# Side-chain replacements in a minibinder against an Acidaminococcus hydrolase

The target was a gamma-glutamyl-gamma-aminobutyrate hydrolase family protein from Acidaminococcus intestini.

Target sequence: MALLEKVDGILISGGHDIDPLRYGARPMPYCGRIVPERDEYDLTIFHYGYEHKLPMLGICRGIQIMNVAMGGTVYQDLGQEAHLTHRYMGDMAPKNYPSHETLFSSGSLLHTIFGDKIRTNSFHHQGVCEPGKNVTITALAEDQAVEGIEITGGASFIVGVQWHPEMMFDAPEQLKLFQAFINSCKKNN

Starting minibinder, 63 residues: MSEDLRRRVRLYKVGKTPVLAILGGLSDEEVEEVAKRLSRVLAPFVDEPPESWNEEVLERFYQ

In the starting model, the binder's second strand paired through backbone hydrogen bonds with target Asp8, Gly9 and Leu11. Its second helix lay against a hydrophobic patch formed by target Leu175, Phe178, Phe181 and Ile182, then passed the target's acidic Glu166. The following binder loop reached target Lys95, Phe123, His164 and Met167.

All structures and outcomes here were computed predictions, and none was measured in an experiment. Each candidate was made from, and compared with, the best design up to that point, the incumbent. Every replacement was in the binder.

## Leucine 23 to arginine

This candidate was a better predicted binder and became the incumbent. Leu23, in the loop after the second strand, had only grazed target Asn189, and arginine found no consistent partner. Exposed positions generally suit charged side chains, but the contacts did not explain the gain.

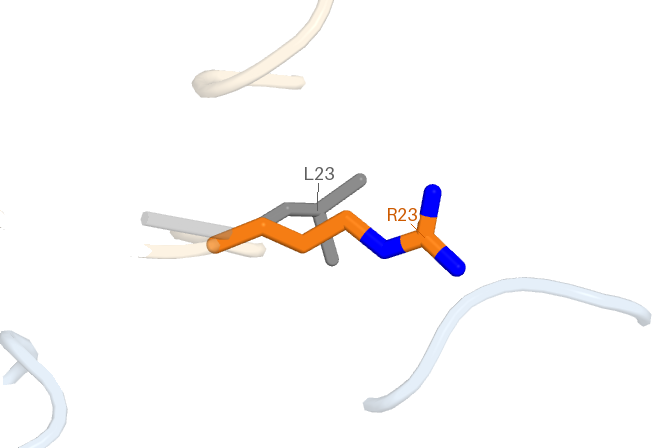
Leucine 23 to arginine, with the old side chain gray and the new one orange; target residues, blue in the close-ups, were too distant to draw here. These views use one predicted model apiece and draw its polar contacts as dashes; some don't hold up in repeat predictions, and the text doesn't count them.

## Leucine 26 to glutamate

Predicted affinity fell sharply, so Leu26 stayed. This loop position kept its backbone hydrogen bond to target Lys186, while binder Leu38 shifted from target Phe178 and Phe181 to Ile182. The leucine may have helped seat the neighbouring helix in a way that a charged side chain could not.

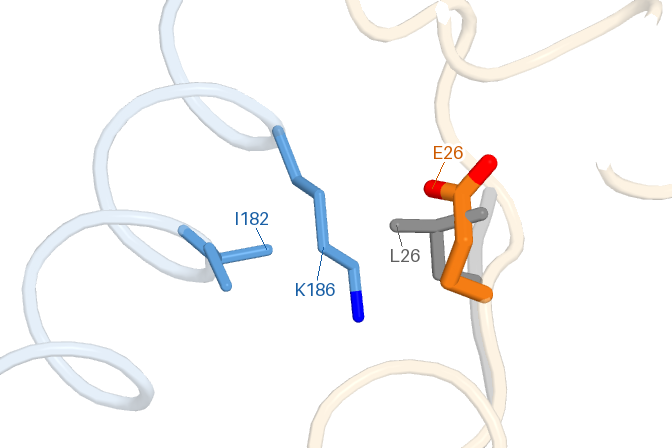
Leucine 26 to glutamate, beside target Ile182 and Lys186.

## Serine 39 to alanine

Predicted affinity was essentially unchanged, and the incumbent stood. Ser39, on the second helix, had hydrogen-bonded to the backbone of target Glu166 and rested against Phe178. Alanine touched both without that bond, and binder Arg40 and Ala43 gained contact with target Phe169. The hydroxyl appeared dispensable, perhaps because the added packing compensated.

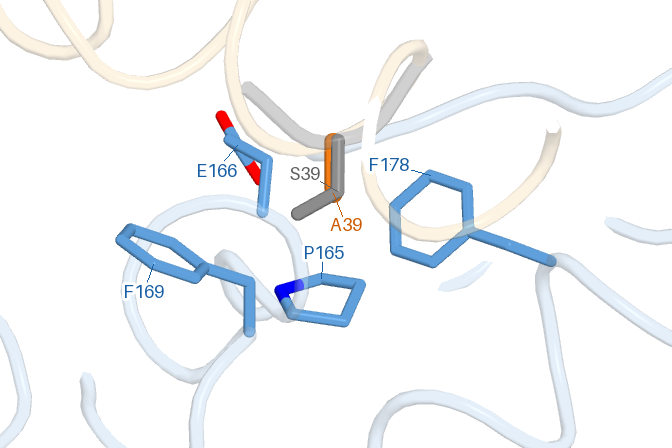
Serine 39 to alanine, with target Glu166, Phe169 and Phe178.

## Lysine 16 to proline and proline 18 to leucine

The pair made no real difference to predicted affinity and was set aside. Loop position 16 traded a salt bridge with target Glu37 for packing against Arg38, while staying on Tyr41. On the strand, Leu18 kept the backbone bond to target Leu11 and also leaned against that residue. Gains and losses may have cancelled.

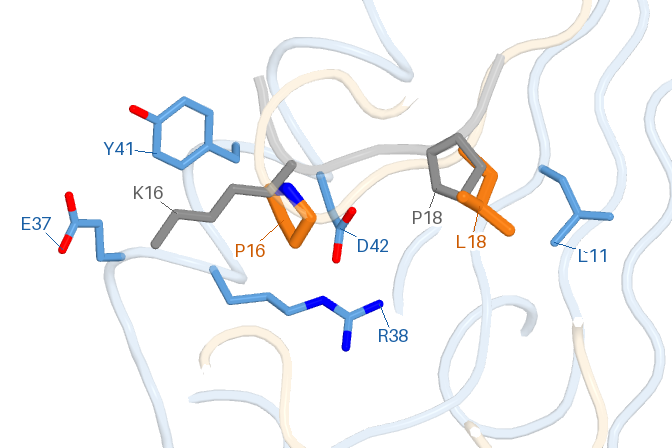
Lysine 16 to proline and proline 18 to leucine, with target Leu11, Glu37, Arg38 and Tyr41.

## Valine 19 to leucine, leucine 42 to aspartate, proline 49 to leucine and glutamate 51 to valine

The result was a much poorer predicted binder and was discarded. Helix residue Leu42 had nestled among target Leu11, Glu166 and Phe178. Aspartate lost the Leu11 and Phe178 contacts and put a negative charge beside Glu166, a plausible source of the damage.

The other replacements could also have contributed. Leu19 reached more hydrophobic target residues, but position 49 lost contact with target Gly15, and position 51 lost its salt bridge to target Arg33.

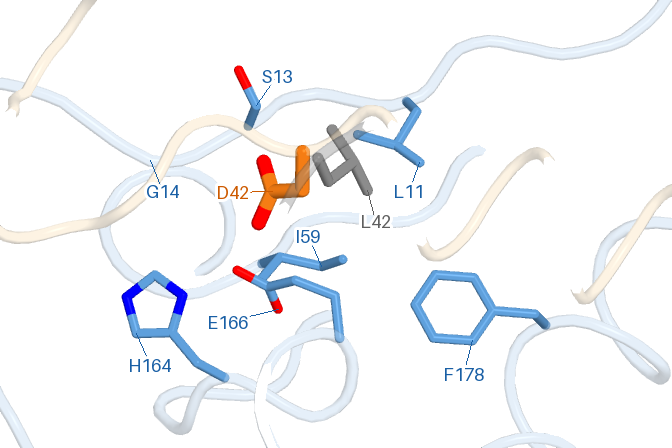
Leucine 42 to aspartate, among target Leu11, Ser13, Ile59, Glu166 and Phe178.

## Lysine 16 to arginine, valine 19 to threonine, glutamate 32 to methionine and alanine 35 to serine

Predicted affinity fell, and none of these was kept. Arg16 lacked the lysine's salt bridge to target Glu37. Thr19 added contact with target Ile10, Met32 settled against target Gln179, and Ser35 hydrogen-bonded to that glutamine's backbone. Placing hydroxyls against hydrophobic target Val7 and Phe178 may have cost more than the new contacts returned, since polar groups must shed water to be buried.

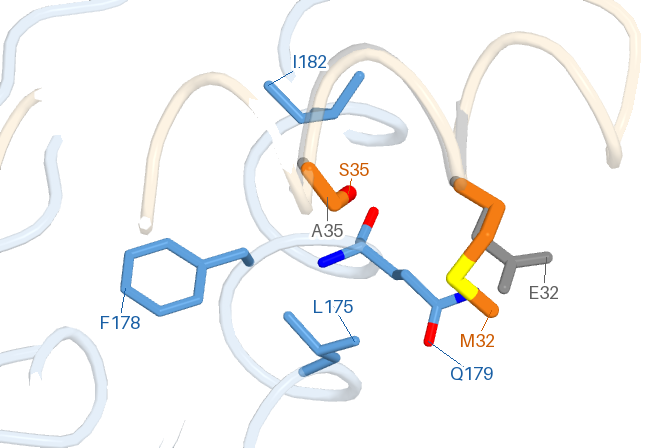
Alanine 35 to serine and glutamate 32 to methionine, facing target Leu175, Phe178, Gln179 and Ile182.

## Valine 14 to leucine, lysine 16 to proline, lysine 36 to glutamate and serine 39 to alanine

Predicted affinity rose, and all four replacements joined Arg23 in the new incumbent. Leu14 only brushed target Ile45, Pro16 lay against target Arg38 and Tyr41, and Glu36 kept the contact with target Leu175. Ala39 again met target Glu166 and Phe178. Along the strand, binder Val19 gained target Ile10 and binder Leu20 gained target Phe181.

Ala39 had been neutral alone, as had Pro16 alongside Leu18. The benefit could therefore have come from Leu14, Glu36 or the combination.

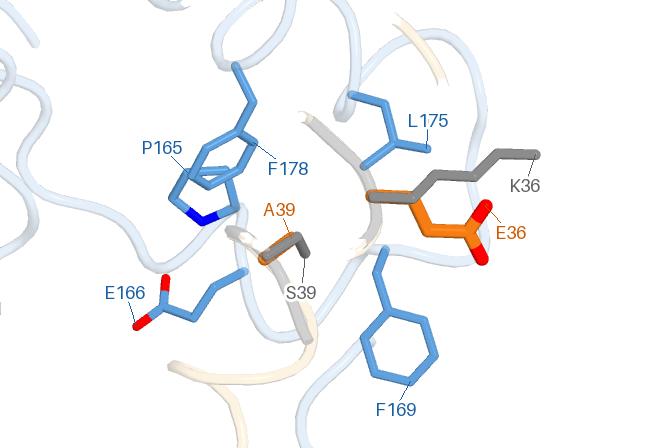
Serine 39 to alanine and lysine 36 to glutamate, with target Glu166, Phe169, Leu175 and Phe178.

## Valine 19 to isoleucine, isoleucine 22 to threonine, alanine 35 to serine and alanine 43 to glycine

A steep fall in predicted affinity ruled this candidate out. On the strand, Thr22 gained a hydrogen bond to target Asp8 but gave up isoleucine's packing against Cys185 and Lys186. On the helix, Gly43 lost most of alanine's contact with target Glu166, Met167 and Phe169; glycine also tends to destabilize helices. Ile19 added target Leu3 and Ser35 again bonded to target Gln179, apparently too little to offset the lost packing.

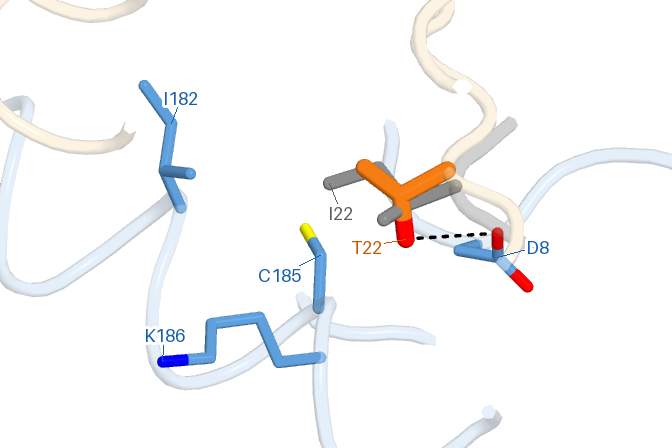
Isoleucine 22 to threonine, with target Asp8, Ile182, Cys185 and Lys186.

## Tyrosine 12 to leucine and alanine 39 to tyrosine

This pair gave a far poorer predicted binder and was dropped. On the first strand, Leu12 lost tyrosine's hydrogen bond to the backbone of target Lys6. Tyr39 added packing against target Pro165 and Leu175, plus hydrogen bonds to the backbones of Met168 and Phe169. The ring may have crowded a space suited to serine or alanine, or the loss at position 12 may have dominated.

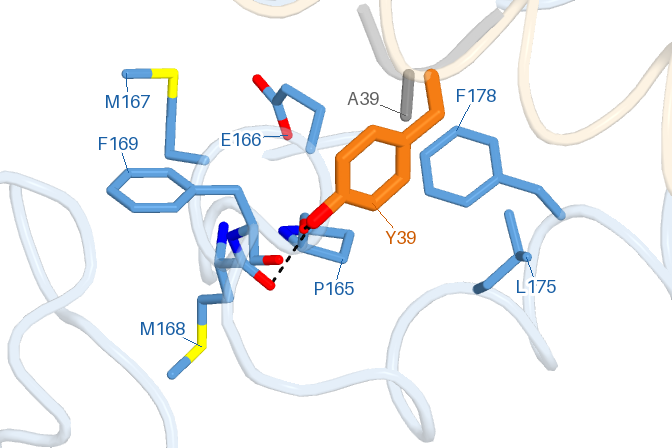
Alanine 39 to tyrosine, with target Pro165 through Phe169, Leu175 and Phe178.

## Arginine 23 to glutamate

Reversing the charge left predicted affinity about level, and Arg23 stayed. Arginine had skimmed target Leu3, and glutamate skimmed target Asn189. Because either charge served, the earlier gain here probably owed more to removing leucine than to adding a positive charge.

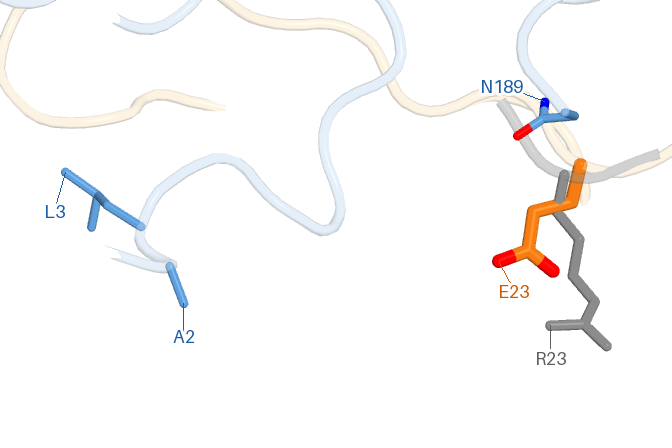
Arginine 23 to glutamate, near target Ala2, Leu3 and Asn189.

## Glutamate 36 to leucine and leucine 38 to glutamate

Predicted affinity plunged, and the candidate was rejected. It could not be placed reliably on the target, so its contacts were unknown. In the incumbent, Glu36 touched target Leu175, and Leu38 sat against target Phe178 and Phe181. Pointing a carboxylate at those aromatic rings seemed the likelier problem, although neither replacement was tested alone.

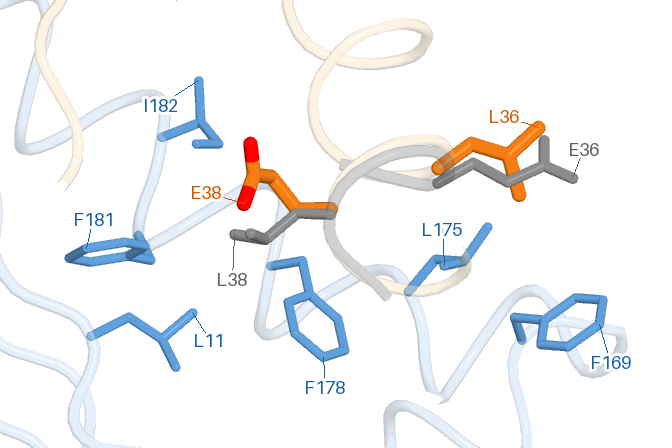
Leucine 38 to glutamate and glutamate 36 to leucine, with target Leu175, Phe178 and Phe181.

## Glutamate 51 to tyrosine

The candidate was neither a better nor a poorer predicted binder, so Glu51 remained. Tyrosine gave up the salt bridge to target Arg33 and the contact with Val35, and scarcely reached Arg38. That loop salt bridge appeared to be worth little, as is common near solvent.

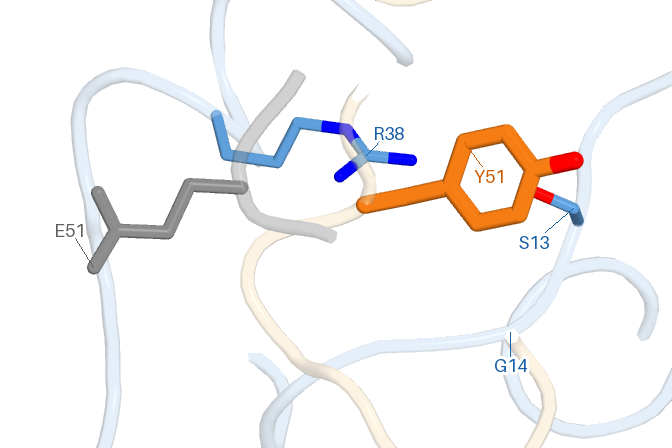
Glutamate 51 to tyrosine, with the old binder laid onto the new pose near target Ser13, Gly14 and Arg38.

## Proline 18 to valine and alanine 43 to glutamate

Together these lowered predicted affinity, and both were dropped. Val18 preserved the backbone bond to target Leu11 but lost proline's packing there. Glu43 touched the same target residues as alanine had: Glu166, Met167 and Phe169. An acid may have been a poor match for that acidic and hydrophobic surface, though binder Val19 and Leu20 also lost their respective contacts with target Ile10 and Phe181.

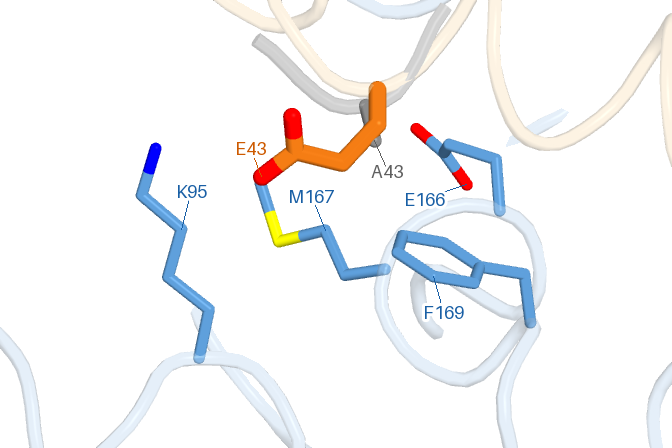
Alanine 43 to glutamate, with target Lys95, Glu166, Met167 and Phe169.

## Isoleucine 22 to arginine

This single replacement made a much poorer predicted binder, and Ile22 stayed. No dependable bound arrangement emerged. Isoleucine had made a backbone bond to target Asp8 while packing against Cys185 and Lys186, bridging a target strand and helix. A long, charged side chain presumably could not fill that role.

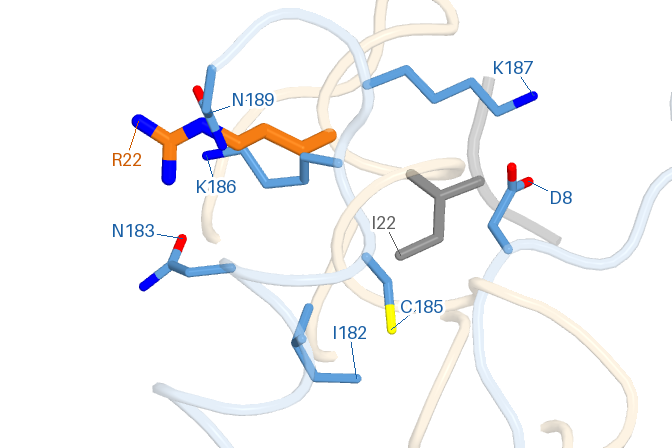
Isoleucine 22 to arginine, with the variant laid onto the earlier design's pose beside target Asp8, Cys185 and Lys186.

## Valine 46 to threonine

Predicted affinity held steady, leaving the incumbent in place. Threonine, similar in shape to valine, kept this loop against target His164 and Met167. It lost contact with target Phe123 and hydrogen-bonded to Glu166, apparently an even exchange.

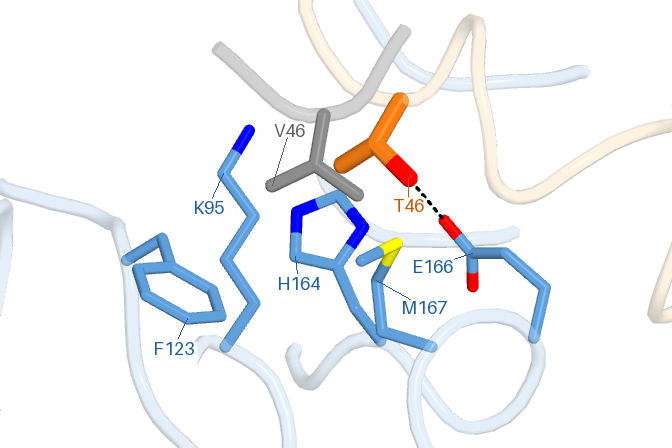
Valine 46 to threonine, with target Phe123, His164, Glu166 and Met167.

## Arginine 8 to glutamine, tyrosine 12 to tryptophan, leucine 38 to alanine and aspartate 47 to glutamine

Predicted affinity fell a long way, and nothing was carried forward. Position 8 had no stable target contact before or after. Trp12 exchanged the hydrogen bond to target Lys6 for packing against Leu3 and Lys6. Ala38 no longer reached target Phe178 and Phe181, and Gln47 lost the salt bridge to target Lys95. The outcome again suggested that Leu38 mattered, without isolating it.

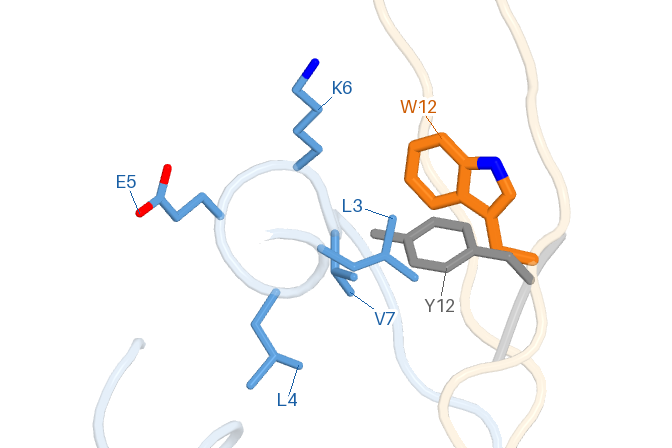
Tyrosine 12 to tryptophan, beside target Leu3 through Val7.

## Lysine 13 to proline and valine 57 to leucine

The pair produced a better predicted binder, which became the incumbent. Neither position 13, on the first strand, nor position 57, on the third helix, consistently touched the target before or after. Binder Ile22 did gain a backbone hydrogen bond to target Lys6. An effect on the binder's own shape was possible, but direct contacts offered no explanation.

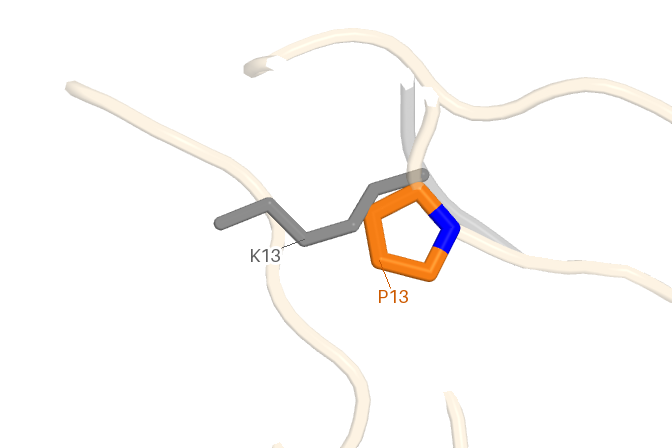
Lysine 13 to proline, with no target residue near enough to draw.

## Tyrosine 12 to methionine, isoleucine 22 to serine, valine 31 to leucine and glutamate 51 to threonine

This was a poorer predicted binder and was not adopted. Met12 lost tyrosine's contacts with target Leu4 and Lys6. Ser22 held on to target Asp8 and Cys185 but lost Lys6 and Lys186. Leu31 kept valine's partners and position 51 remained peripheral, so positions 12 and 22 were the likelier causes.

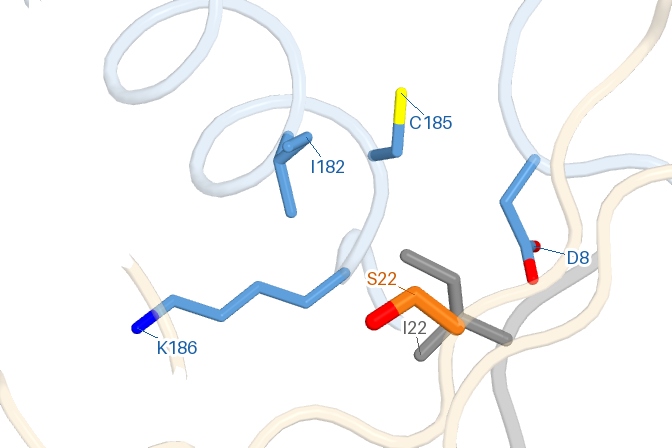
Isoleucine 22 to serine, with target Asp8, Ile182, Cys185 and Lys186.

## The resulting design

The best design came from the candidate that introduced lysine 13 to proline and valine 57 to leucine. It also carried Leu14, Pro16, Arg23, Glu36 and Ala39. It was a far better predicted binder than the start, with a confidently modelled interface.

Final sequence: MSEDLRRRVRLYPLGPTPVLAIRGGLSDEEVEEVAERLARVLAPFVDEPPESWNEELLERFYQ

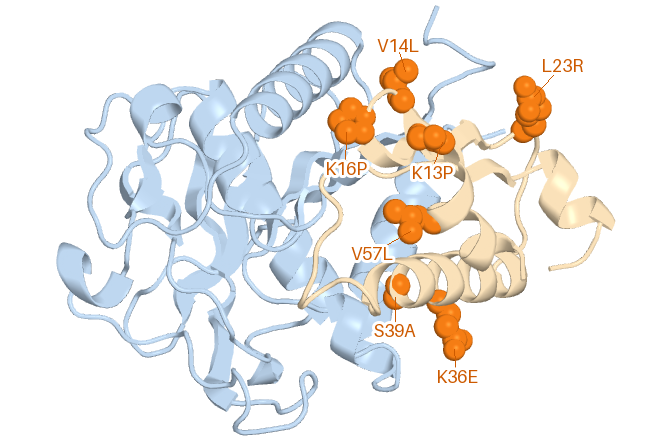
The whole final complex, with the target pale blue, the binder pale orange and side chains that differ from the start as orange spheres.

## What this target wanted from a binder

The predictions favored a strand and a helix whose main hydrophobic contacts were left intact. Binder positions 18, 20 and 22 supplied backbone bonds to the target's strand, with Val19 against target Val7 and Ile10, and Ile22 against target Cys185 and Lys186. On the helix, they favored leucines at 38 and 42, facing target Phe178, Phe181 and Leu11, and small side chains at the close-fitting positions 35, 39 and 43. Alanine suited all three, and serine served equally at 39.

Single replacements supported keeping binder Ile22 and Leu26. The case for Tyr12, Val19, Ala35, Leu38, Leu42 and Ala43 was less direct, resting on combined replacements. There was more freedom in the binder's loops, where position 23 accepted either charge, 46 valine or threonine, and 51 glutamate or tyrosine.

The predictions disfavored arginine at binder position 22 and glutamate at 26. Less certainly, they also argued against acids facing the target's aromatic patch or Glu166, a bulky ring at 39, and giving up hydrophobic packing at 22 or 38.